# Mutating a minibinder against an L7Ae-family protein

An arginine stands on one of the target's helices, offering a positive charge right beside a hydrophobic patch. The target is a ribosomal L7Ae/L30e/S12e/Gadd45 family protein from Eubacteriales, possibly one domain of it, and the binder is a helical protein of 75 residues. All structures and binding effects here come from computation, and none from measurement.

Target sequence: MDNRLLSLLGIARRAGKLCLGSDAVQETALKGGCPLILFASDLSPRTARTVLAAAAKGNVETATLRENMDEIGCAIGKRTGVIAVNDKGFAKKLLALNAED

Starting binder: MNEREERLIEIVEELVEFALEFADSEEMEEEIYRLREELLVLVEREIERGKSRNYIIDRLVDEIFELIDEFERRN

Backbone model:
Amino acid sequence: MDNRLLSLLGIARRAGKLCLGSDAVQETALKGGCPLILFASDLSPRTARTVLAAAAKGNVETATLRENMDEIGCAIGKRTGVIAVNDKGFAKKLLALNAED
Amino acid sequence: MNEREERLIEIVEELVEFALEFADSEEMEEEIYRLREELLVLVEREIERGKSRNYIIDRLVDEIFELIDEFERRN
């Protein structure tokens, strides 16, 4: 497998541990307790700003992926620019993989 | 074996395949396969105890990623 992050994201999706899309992710962030929100590299600045505001209110960590919406779509079966990761184990590992060069 | 158990077993297998990418030796691969057998037993046991799917998945993820973290500390 050439992309460990995308592979793990696919596993997290099949495990039922992802919330997809700007509106749903904002709602999750405002409730608090979500470990991590991920942005696609090509997410519009307007959408990113809106979700970041919700994440800040919920004290939710965020990171921007190097992968774009098309690559994410191939990995998880749905094209999206905003993902909430609802499991601390997946979140920790995804964040670590994203920090690697 | 029912569909719930089959889906959890599939998740174990996917996590194992993911973990194998972090193994740098035959010894680490053997550790992963031993954990796989333990996780398959865990799935069956926790289902019989009435544990939720989410609880069981959290356990599987914790065990696999702890082993991966240990591998990375050895390097």

The arginine is the target's R14. The binder's first helix lies against it and the target's R4, L8, I11 and A15, while its third helix meets the target's K17, G89, F90 and K93. Each variant is compared with the parent sequence, meaning the best design so far.

## E21->S

What happens when a glutamate in the binder's first helix becomes a small, neutral serine?

Prediction: a gain. E21 forms a salt bridge and a backbone hydrogen bond with the target's R4. Serine keeps the backbone bond and replaces the salt bridge with another hydrogen bond. Elsewhere, binder F18 reaches target L97, and binder R53 bonds to the backbone of target R14. The shorter side chain may let the helix settle more closely. S21 joins the parent sequence.

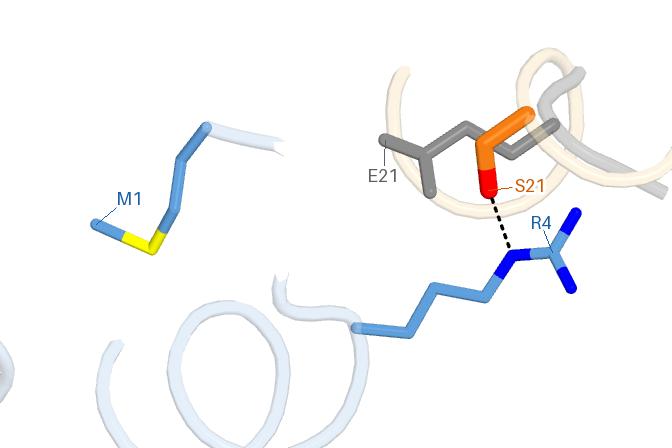
E21->S near the target's M1 and R4, with the old side chain in gray, the new one in orange and target residues in blue. In every panel, a dashed line is a polar contact in that particular model; the description keeps to bonds found in a majority of the models.

## E14->D

Does it matter if this acidic side chain in the first helix is one carbon shorter?

Prediction: the mutation is tolerated. Binder E14 packs against the target's I11 and R14 and forms a salt bridge with R14. Aspartate gives up the packing on R14 but retains the rest, which suggests that length is flexible while the charge pair holds. The parent keeps E14.

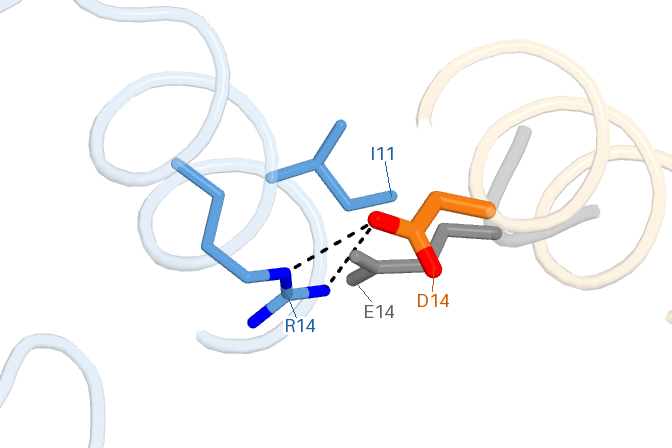
E14->D beside the target's I11 and R14.

## R74->E

What does reversing a charge at the end of the binder's third helix do?

Prediction: the effect is neutral. Neither side chain makes a lasting contact with the target, so the reversal probably has little to act on. R74 stays.

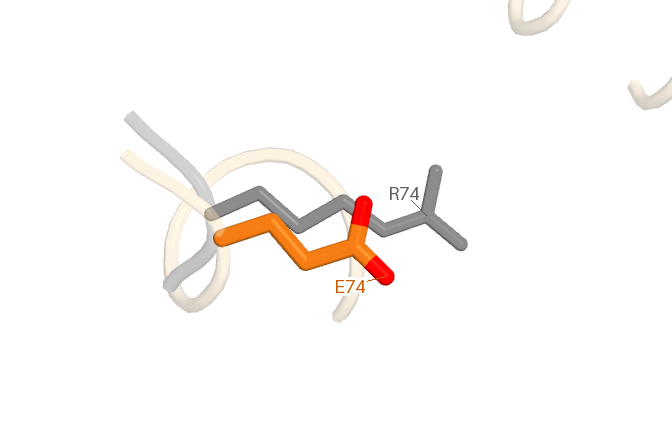
R74->E, with no target residue near enough to be drawn.

## E14->Q

Can an amide stand in for the binder's carboxylate opposite target R14?

Prediction: a large loss. The model no longer places the binder with confidence, so no new contacts can be described. Glutamine is nearly the shape of glutamate but cannot form a salt bridge. Since aspartate is tolerated, the missing charge is the likely cause, and E14 is retained.

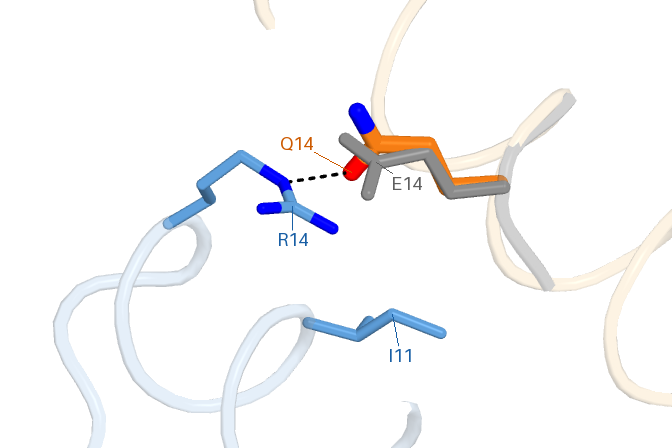
E14->Q with the target's I11 and R14.

## F18->R

How does the first helix respond to arginine in place of an aromatic ring?

Prediction: the mutation is severely damaging. Binder F18 rests on the target's R4, L8, I11 and L97. With arginine the binder docks differently, and R18 packs on target L43 and L52 while hydrogen bonding to T64 and the L43 backbone. A positive charge is presumably ill suited to a greasy patch bordered by R4. F18 remains.

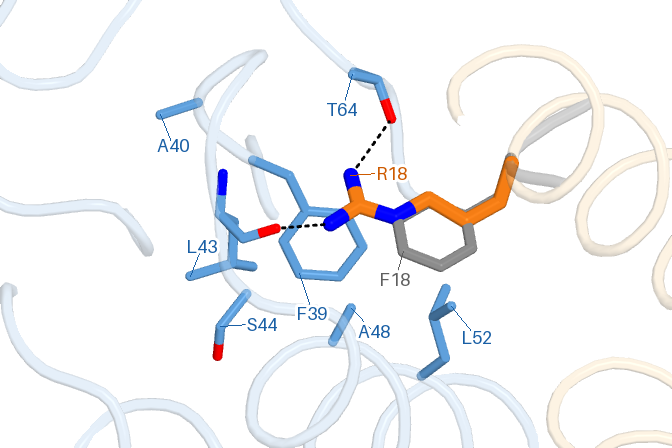
F18->R near target residues including L43, L52 and T64, with the old binder laid onto the new pose.

## E72->D

What follows from shortening this glutamate late in the third helix?

Prediction: no appreciable change. Binder E72 forms a salt bridge with target K93 but also lies near the like charge of target E100. Aspartate only grazes K93 and is no longer close to E100, so the lost attraction and lost repulsion may cancel. The parent keeps E72.

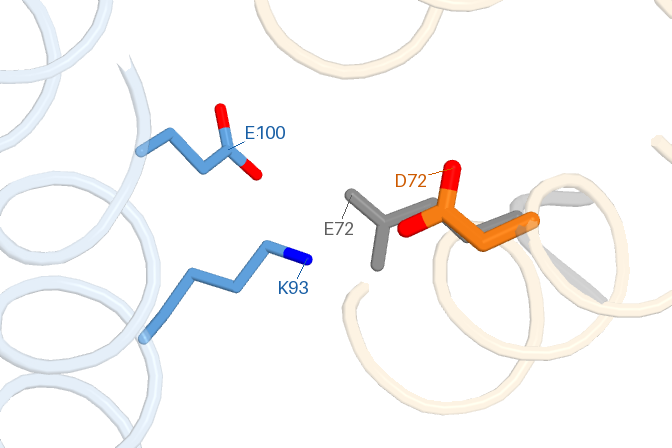
E72->D with the target's K93 and E100.

## F65->M

How does a flexible methionine compare with a phenylalanine in the third helix?

Prediction: methionine comes out ahead. Binder F65 touches the target's L8, G89, F90 and K93, whereas M65 touches only L8 and K93. Binder F22 picks up packing on K93, and binder D69 loses its salt bridge to that lysine. The contacts alone do not explain the gain, though a pliable hydrophobic chain may fit more easily than a rigid ring. M65 is carried forward.

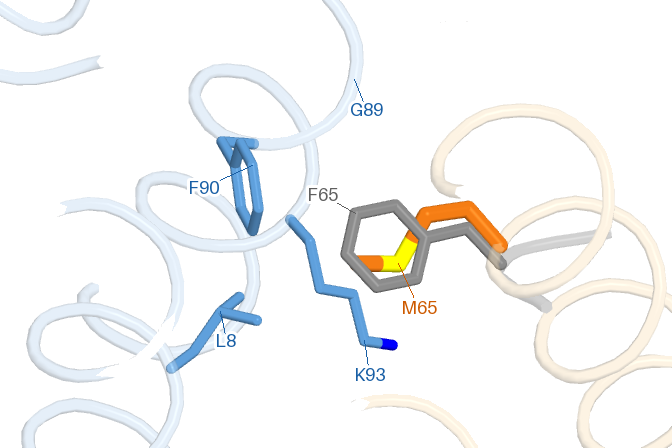
F65->M among the target's L8, G89, F90 and K93.

## F22->M

Does the same exchange have the same effect in the first helix?

Prediction: this variant is far less likely to bind. Binder F22 spans the target's R4 and K93, whose long side chains offer hydrocarbon surface below their charged tips. Methionine reaches only R4. Binder F18 also loses its packing on target I11, and binder S21 loses a hydrogen bond to R4. The ring seems to brace its neighbours as well as bridge two target helices, and F22 stays.

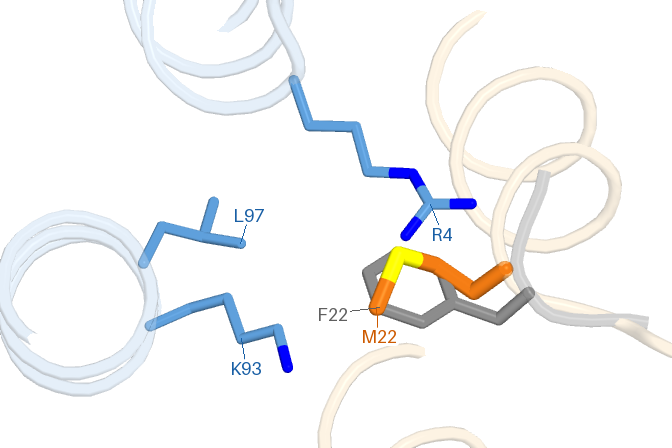
F22->M near the target's R4, K93 and L97.

## R53->H

What if histidine replaces the arginine near the start of the third helix?

Prediction: the two come out level. Binder R53 hydrogen bonds to the backbone of target R14 and A15, while histidine merely brushes A15. Binder I11 gains packing on target R14. The arginine's bonds appear dispensable, but with no advantage to the swap, R53 remains.

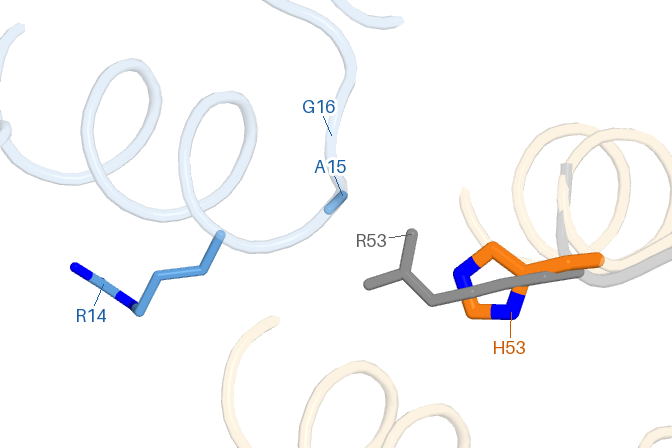
R53->H beside the target's R14, A15 and G16.

## M65->Q

Can a polar side chain of similar length take the place of the binder's methionine?

Prediction: the effect is strongly negative. M65 packs on target L8 and K93, and with glutamine no reliable placement of the binder emerges. Both phenylalanine and methionine support the interface, so this position probably needs a nonpolar group against L8. M65 is kept.

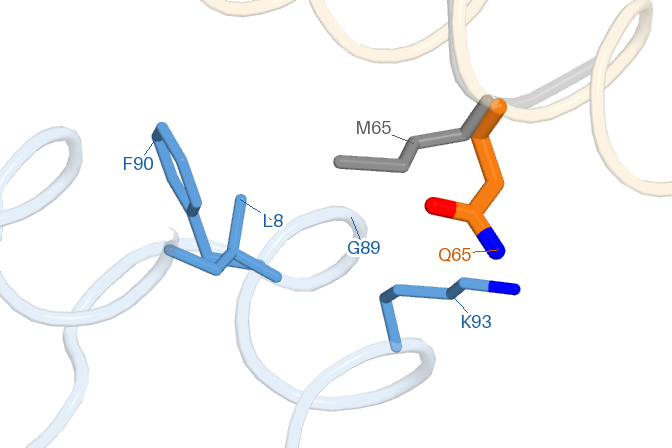
M65->Q with the target's L8, G89, F90 and K93.

## F18->L

What happens if binder position 18 stays hydrophobic but has no ring?

Prediction: a large loss. In this parent, F18 contacts the target's R4, L8, I11, K93 and L97. Leucine keeps the first three but misses K93 and L97. Binder I11 and R53 also lose contacts with target A15, and binder I57 loses its packing on target K17. Hydrophobicity alone seems insufficient without the ring's reach, and F18 stays.

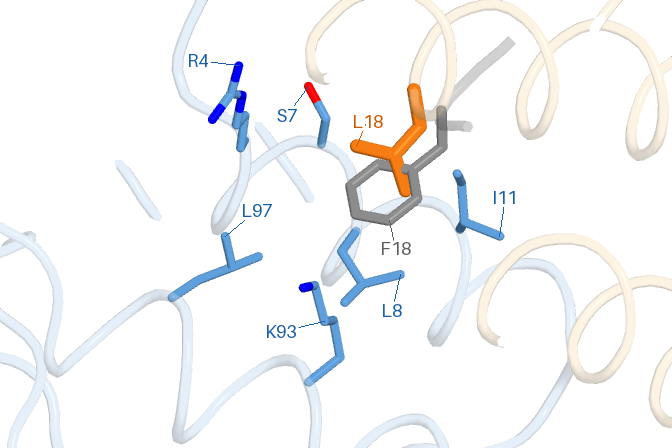
F18->L among the target's R4, S7, L8, I11, K93 and L97.

## F18->A

And if that binder side chain is just a methyl group?

Prediction: alanine comes out behind, though by less than leucine or arginine. The binder shifts, leaving A18 on target S7 and I11. Binder S21 gains packing on target R4 and a hydrogen bond to S7, binder I11 moves from target A15 to R14, and binder E14 loses its packing on target I11 and R14. The shift may partly compensate for the missing ring, which would explain why the loss does not track side-chain size. The parent keeps F18.

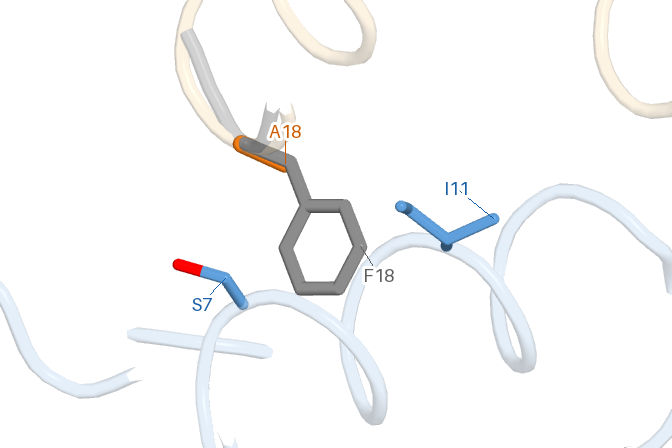
F18->A with the target's S7 and I11, with the old binder laid onto the new pose.

## R53->E

What does a negative charge do at binder position 53?

Prediction: the reversal is tolerated. The hydrogen bonds to the backbone of target R14 and A15 disappear, and glutamate finds no stable partner. Binder R7 now bonds to the R14 backbone, perhaps making up some of the difference. As with histidine, the position appears permissive, and R53 is left in place.

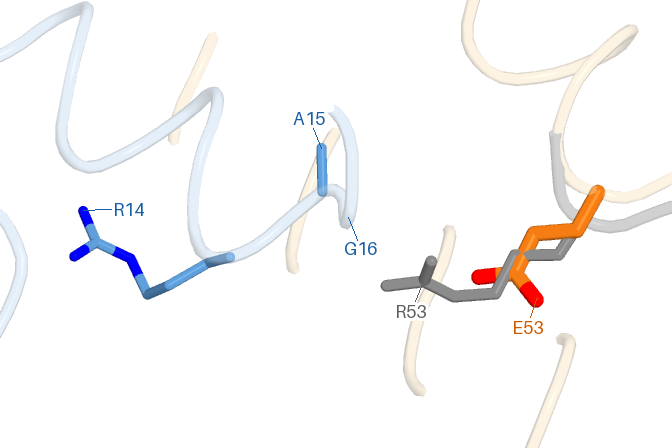
R53->E beside the target's R14, A15 and G16.

## E14->Q with M65 present

How does glutamine at binder position 14 fare in the current parent sequence?

Prediction: again a large loss. This time the contacts can be read: Q14 packs on target I11 and R14 just as glutamate does, but a hydrogen bond to R14 replaces the salt bridge. With the packing preserved, the result strengthens the inference that charge is what matters. E14 stays.

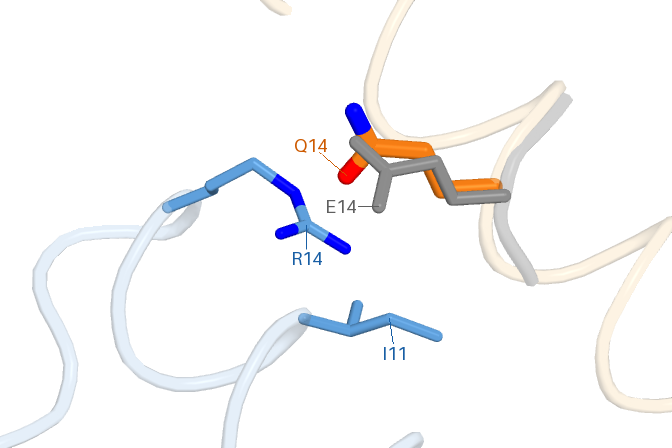
E14->Q next to the target's I11 and R14.

## L15->F

What is the effect of a larger hydrophobic residue at this first-helix position?

Prediction: the variant falls far behind. Binder L15 packs on target I11 and F90, and phenylalanine touches the same pair, so the contacts do not account for the loss. The ring may crowd the interface or the binder's own core. L15 is retained.

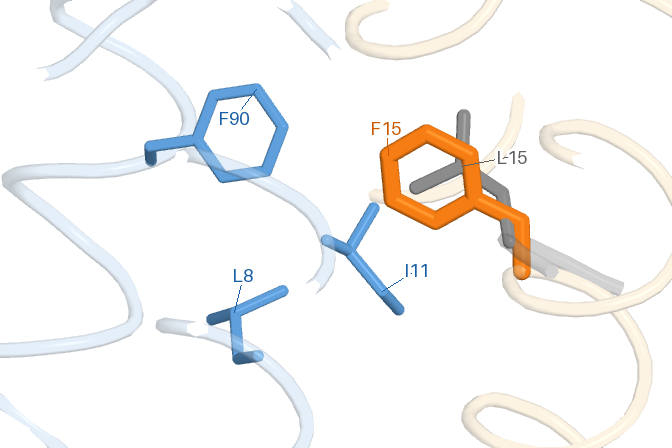
L15->F near the target's L8, I11 and F90.

## N54->S

What changes when an asparagine early in the third helix becomes serine?

Prediction: the mutation is advantageous. Binder N54 has only glancing contact with K17, in a target loop. S54 makes two kinds of hydrogen bond to that lysine, one involving the backbone, and binder I11 gains packing on target R14. The compact hydroxyl side chain probably suits the spacing to the loop better than the amide. S54 enters the parent sequence.

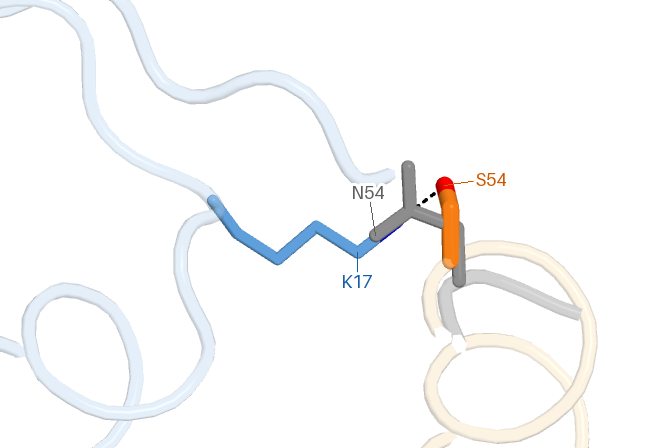
N54->S beside the target's K17.

## The resulting design

The best design carries E21->S/N54->S/F65->M. It shows a large predicted gain over the starting binder, and its interface is modelled with confidence.

Final sequence: MNEREERLIEIVEELVEFALSFADSEEMEEEIYRLREELLVLVEREIERGKSRSYIIDRLVDEIMELIDEFERRN

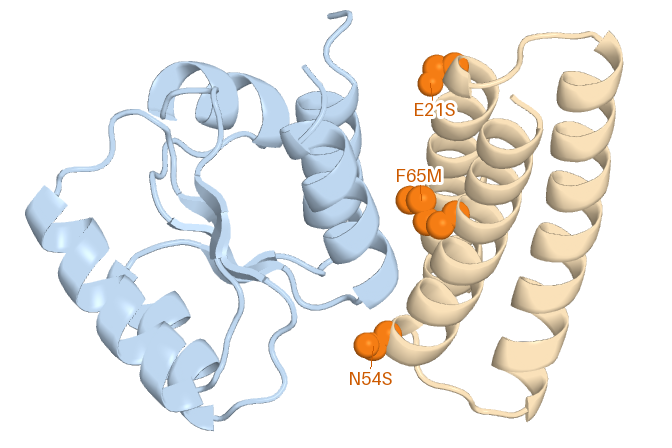
The whole final complex, with the target in pale blue, the binder in pale orange and the side chains that differ from the start as orange spheres.

## What this target wants from a binder

The predictions favor a hydrophobic centre over the target's L8, I11 and F90, extending to the stems of R4 and K93. On the binder, that means phenylalanine at 18 and 22, leucine at 15 and methionine at 65. Binder I11, I57 and V61 add packing, and D58, D69 and E72 pair with target K17, K92 and K93, although only E72 among these is varied here.

Around that centre, the model favors an acid at binder position 14 to meet target R14, with either glutamate or aspartate serving. It also favors small hydrogen-bonding serines at 21 and 54, facing target R4 and K17. Binder positions 53, 72 and 74 tolerate the substitutions tried.

The mutations to avoid, by these predictions, are neutralizing position 14, removing the ring at 18 or 22, enlarging 15 to phenylalanine, and putting a polar amide at 65.